Client: What chemical problem does the YgjP-like metallopeptidase domain-containing protein from Metamycoplasma equirhinis pose for a binder?

Consultant: Its site mixes a strand edge and aromatic rings with lysines and arginines. A binder must satisfy backbone hydrogen bonds and cover greasy surface without stranding charges away from water.

Client: Here is the target: MRKIDEVQYYTYDDKEYKVNVIFKDNLHTYFKEINGEFFLYTNIFNYKNESIKNFVLASISKFLSLKPRKEKPLLDINWKENIFFLFGRKTYFTLFEKQIILYDSKSDLIIDKIKCSNAAFISKKLWEYLKTVLKKQFIEFVNHYMHIILEKQFSVSIKISKKKSAWATNYVTKKIITVSQFLIFYNPEYIKYVALHEVTHFIEQNHSSAFWNIVKNFCPNYKNIRKKLNNHIFE

And the starting 71-residue minibinder: MNINGYEVTAEIGKVILDSGSPLYYVSVQIYDDEGEVIVDYVFILYNPDLFREELEDFVEEDLENDPDDWY

Predicted starting complex, target first:
């Protein structure tokens, strides 16, 4: 999980760029771009060095000149056209007779109906529905992996979050897993991988080789799924 | 090049500080088994004569720690 310690702004080519600073307790200073956001990972001594500005500007220049790979922002509901992706399937909706009616865009068949007394509540009612179906699906995947991976069984609380910065977080000691509501748009295979990833944290807190060996055993194609999730590719 | 089982490409860059001293850095791309870039970053290179050693150390640390806790 990315914990932002400081936000700084740098001017490059007469434009201002936001940089999220993360302090780490190691010798490395490095810079990344993730979904259009810039991150500087550094120790406090390197951060206070006057050379850090030159490093940051060189890094921004590199990503601006070489960056065709960032394709799309995080998936969301298109309120203008009343469309979104439900578990990776293109879905459209209408309000009719106090119901939001969800249709599969490919077949035009009705997926579900959601009570909605008027148009002012469409966003609230649709998101309540989406969070409910995501939570149900994620609980099923978590319970599955807990059963087959963990020797000792225990209760875990699943909470849906508005976070855009992470797909899920396992608060291992509290036995709470939070899940981004935006995960609802993705192929269930990717959601299943996220559940596996978070359950594996009950055994290995760090992303060590031991962690990835567990993940690989249950999801051999996990690297492709990681790539798709990190690039916001839903199928 | 191959580091810890991953295909990696790296380019050394240089910028001259106001003091006149050089600052070296490395632009790195790490590829998955399908040839797609999974990691793309820039890091400070402290000793260009030890480029390989610093690159290997950084890539091994990054892969172990997964620089994106998200994934």

Consultant: Every structure and outcome here is computed, not measured. Each variant is compared with its parent, the best design so far.

Client: Is mutating the binder's Ile16 to Gln predicted to improve on the parent?

Consultant: No, they are roughly equal. Either side chain, on the binder's second strand, only grazes target Asn54. The pose shifts, but this position seems to contribute little. Ile16 stays.

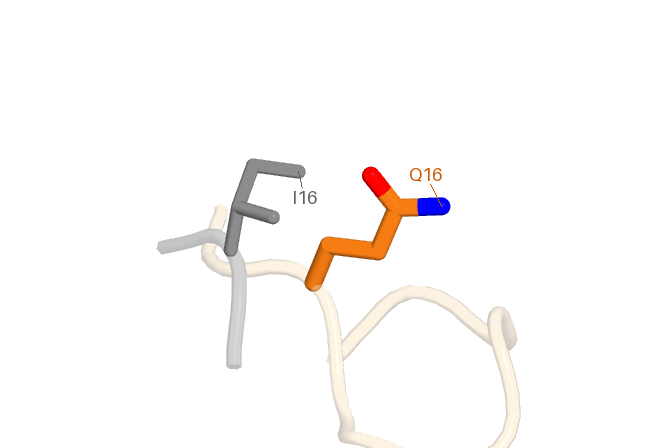
Ile16 to Gln, with the old side chain gray and the new orange; target residues, blue in other close-ups, are too distant to appear. Here and below, any dashes link polar atoms that lie close in one sampled model; the text counts only contacts that most of the models share.

Client: Would Tyr46 to Lys tighten or loosen the predicted grip?

Consultant: Neither, likely. This loop tyrosine hydrogen-bonds to the target's Asn46 and Leu27 backbone, whereas lysine just brushes Leu27. The contacts don't explain why losing those bonds is tolerated. Tyr46 remains.

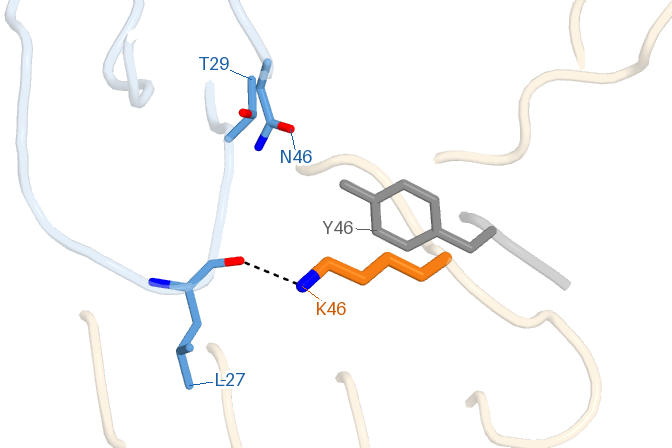
Tyr46 to Lys beside target Leu27, Thr29 and Asn46.

Client: Gain, loss or no change from Glu61 to Tyr?

Consultant: A predicted gain. On the binder's helix, glutamate hydrogen-bonds to target Asn26 and His28. Tyrosine keeps the Asn26 bond, still rests against His28 and also reaches target Tyr30. Its broad ring probably covers this aromatic patch better. Tyr61 is carried forward.

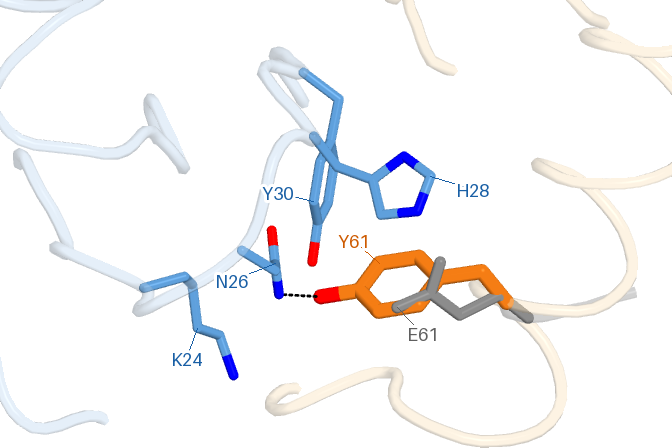
Glu61 to Tyr, overlaid near target Asn26, His28 and Tyr30.

Client: Tell me if Glu34 to Asp compromises binding.

Consultant: No, predicted binding is intact. The loop glutamate forms a salt bridge with target Lys72, which the shorter aspartate hardly reaches. That bridge appears dispensable, though the parent keeps Glu34.

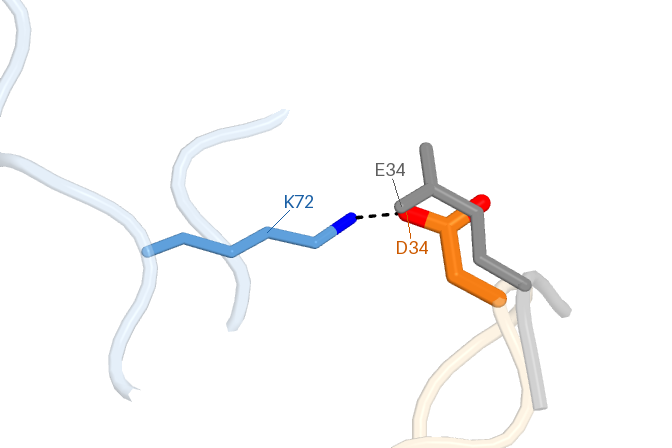
Glu34 to Asp beside target Lys72.

Client: Should we expect Ser19 to Asp to be an improvement?

Consultant: No, it ranks about level. The loop serine hydrogen-bonds to target Glu50. Aspartate, a poor partner for another acid, finds no lasting contact, yet the cost seems negligible. Ser19 stays.

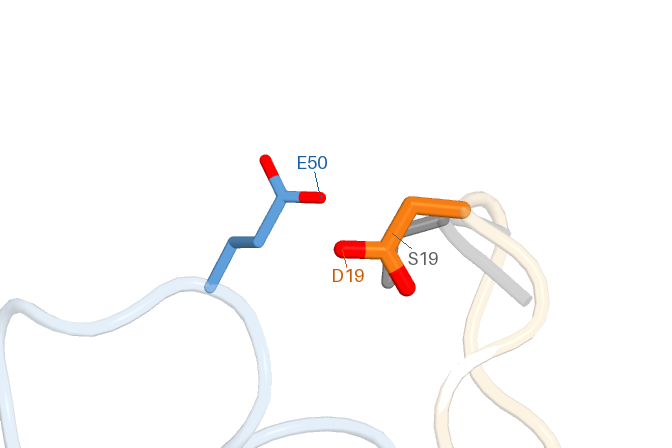
Ser19 to Asp beside target Glu50.

Client: Would Val39 to Arg tighten or loosen the hold?

Consultant: Tighten it, in the prediction. Valine, on the binder's fourth strand, skims target Arg69 and Lys227. Arginine sits near target Lys32, a like charge, so its own contacts don't explain the gain. The pose shifts and binder Glu34 pairs with target Lys227 while other contacts disappear, so the benefit may be indirect. Arg39 joins the parent.

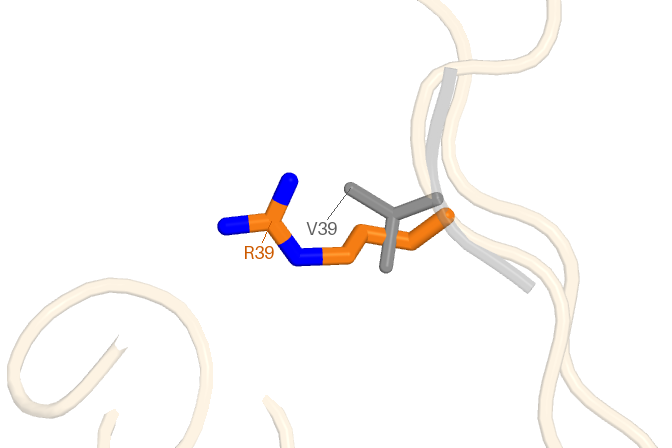
Val39 to Arg, overlaid, with no target residue near enough to show.

Client: Gain, loss or no change from Glu34 to Asp in this parent?

Consultant: No predicted change. Glutamate now lies against target Lys227 in a salt bridge, and aspartate has no stable partner. Perhaps water competes well for these charges, making the pair worth little. Glu34 stays again.

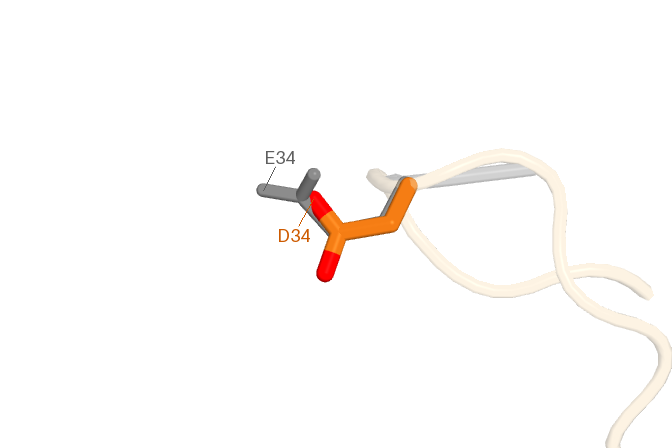
Glu34 to Asp, overlaid, with no target residue within drawing range.

Client: Does returning Tyr61 to Glu compromise binding?

Consultant: Yes, predicted binding suffers. The ring lies against target Asn26, His28 and Tyr30, and its hydrogen bond goes to Asn26. Glutamate scarcely reaches Asn26, and the pose shifts. This supports the value of aromatic packing here, and Tyr61 is retained.

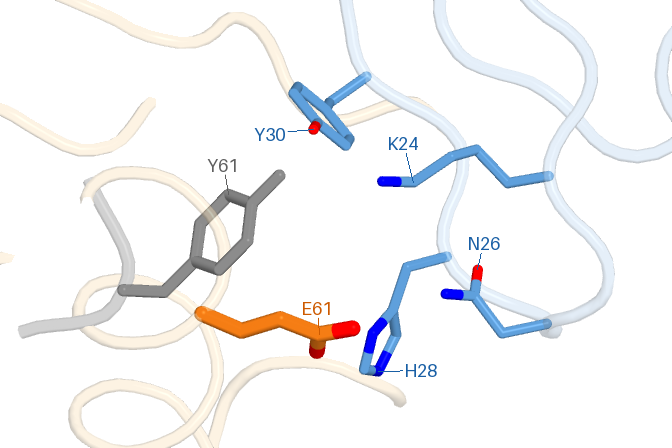
Tyr61 to Glu near target Asn26, His28 and Tyr30.

Client: Is Glu64 to Asp predicted to beat the parent?

Consultant: No, it is about equal. Both acids on this helix position only skirt target His207 and Ser208, so shortening the side chain probably sacrifices little. Glu64 remains.

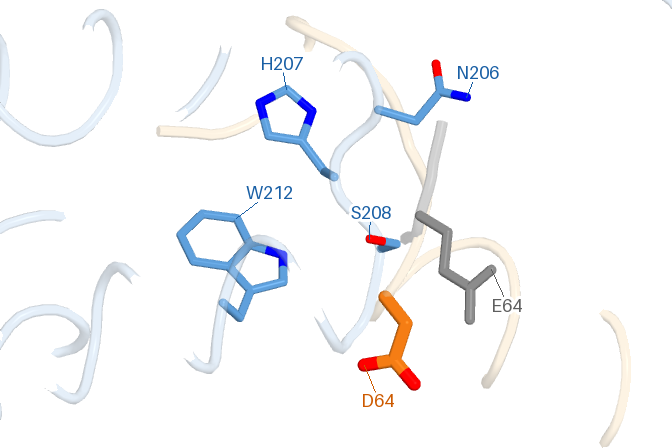
Glu64 to Asp near target Asn206, His207 and Ser208.

Client: Would Asp40 to Gly make the grip tighter or looser?

Consultant: Far looser, as modelled. This fourth-strand aspartate forms a salt bridge with target Lys62 and leans on target Phe63. Glycine keeps neither contact, and the pose shifts, taking binder Leu17 off target Ser51 and Asn54. Glycine's flexibility may also unsettle the strand, so charge need not be the whole explanation. Asp40 stays.

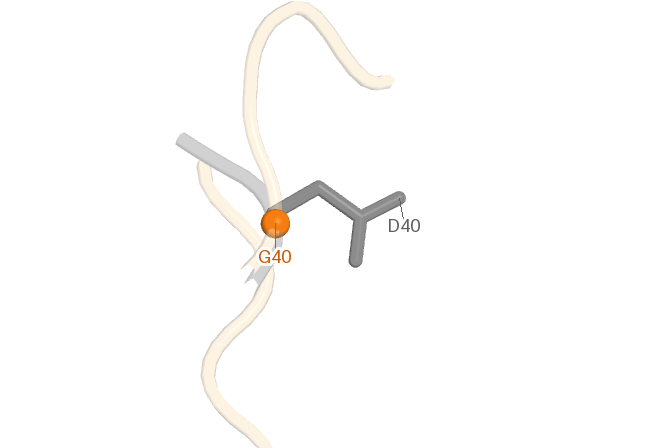
Asp40 to Gly, overlaid, with no target residue close enough to appear.

Client: Gain, loss or no change from Tyr71 to Trp?

Consultant: No computed change. The terminal tyrosine grazes target Trp167 and Asn230. Tryptophan settles against target Trp167, Tyr193 and His197, with a backbone hydrogen bond to Arg226. More contact does not ensure a better design, and Tyr71 is kept.

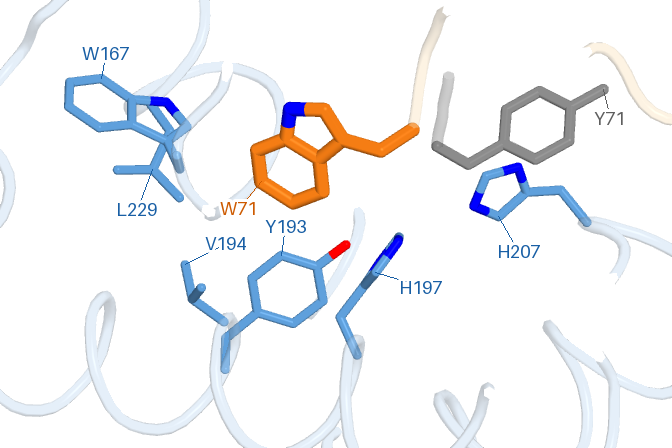
Tyr71 to Trp, overlaid near target Trp167, Tyr193 and His197.

Client: Tell me whether Ile44 to Leu weakens binding.

Consultant: No, modelled binding holds despite a shifted pose. Both isomers, on the fourth strand, pair backbone to backbone with target Thr29 and press against Thr29 and Phe55. They seem to do the same job, and Ile44 stays.

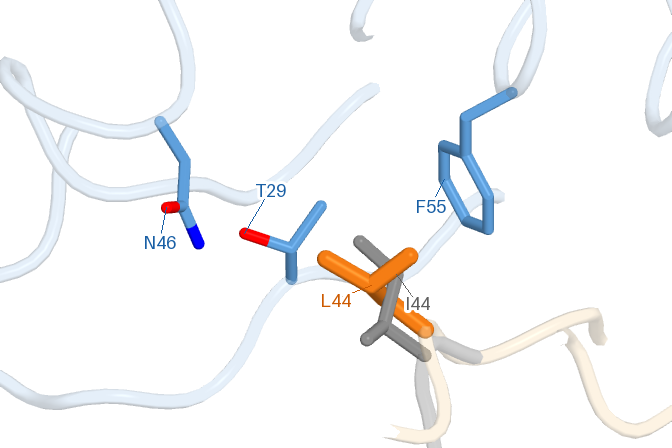
Ile44 to Leu beside target Thr29, Asn46 and Phe55.

Client: Is Ile44 to Trp a predicted improvement?

Consultant: No, roughly a tie. The pose shifts, and tryptophan keeps those contacts while reaching target Asn46, Asn49, Ser51 and Ile52. The shared backbone bond and hydrophobic cover plausibly matter more than size. The parent is unchanged.

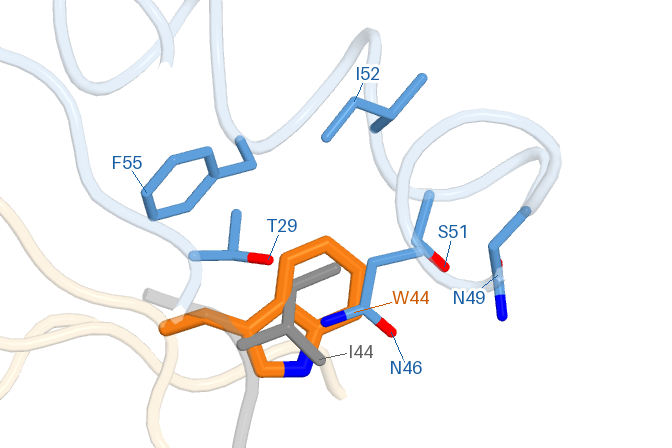
Ile44 to Trp among target Thr29, Asn49, Ile52 and Phe55.

Client: Would Tyr71 to Phe tighten or loosen the modelled grip?

Consultant: Probably neither. Phenylalanine rests on target Asn230, which tyrosine only brushes. With all three aromatics ranking alike, neither the hydroxyl nor ring size appears decisive. Tyr71 remains.

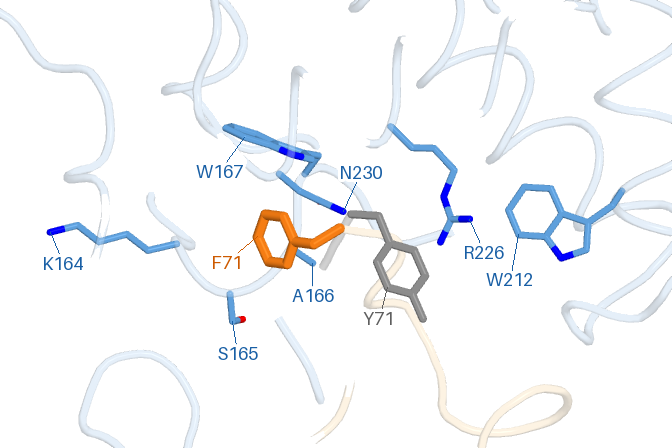
Tyr71 to Phe near target Trp167, Arg226 and Asn230.

Client: Gain, loss or no change from Tyr61 to Thr?

Consultant: A predicted loss. Threonine still meets target His28 but gives up Tyr30 and the Asn26 hydrogen bond. A hydroxyl on a short side chain apparently cannot replace the ring's reach, so Tyr61 stays.

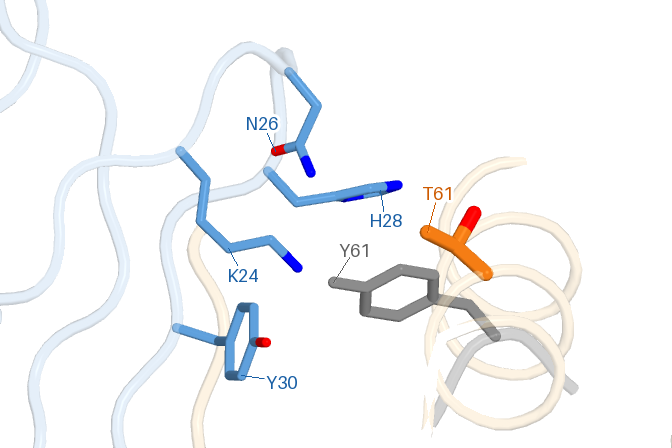
Tyr61 to Thr near target Asn26, His28 and Tyr30.

Client: Tell me if Asp62 to Val compromises binding.

Consultant: It doesn't; it greatly strengthens predicted binding. The helix aspartate hardly meets target Lys32, whereas valine sits against target Tyr30. Binder Tyr41 also gains contact with that ring, and binder Arg39 no longer crowds Lys32. A nonpolar side chain likely suits this aromatic surface better than a poorly paired charge. Val62 is carried forward.

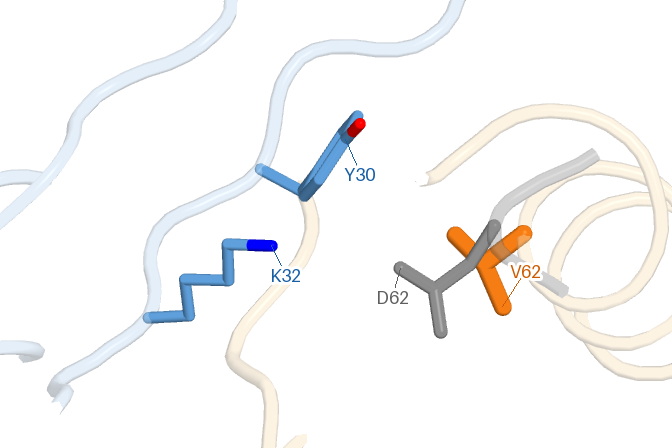
Asp62 to Val beside target Tyr30 and Lys32.

Client: Which design is best overall?

Consultant: The one combining Glu61 to Tyr, Val39 to Arg and Asp62 to Val. It ranks far above the start, with a confidently predicted interface: MNINGYEVTAEIGKVILDSGSPLYYVSVQIYDDEGEVIRDYVFILYNPDLFREELEDFVEYVLENDPDDWY

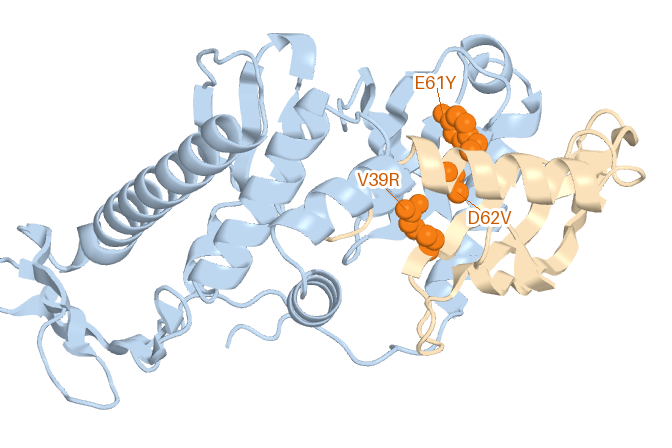
The final complex, with the target pale blue, the binder pale orange and its Arg39, Tyr61 and Val62 side chains as orange spheres.

Client: So what does this target want from a binder?

Consultant: The predictions favor a helix covering target His28 and Tyr30, with tyrosine at binder position 61 and a nonpolar residue such as valine at 62. They favor Asp40 facing target Lys62 and Phe63, and Arg39 for less clear reasons. Alongside these, binder Val42 and Ile44 pair with the backbone of target Phe31 and Thr29 and cover Phe55, with position 44 accepting hydrophobic side chains of different sizes.

They argue against glycine at binder position 40, glutamate or threonine at 61, and aspartate at 62. The polar loop contacts at 19, 34 and 46 each look dispensable, and extra bulk at 44 or 71 brings no predicted reward.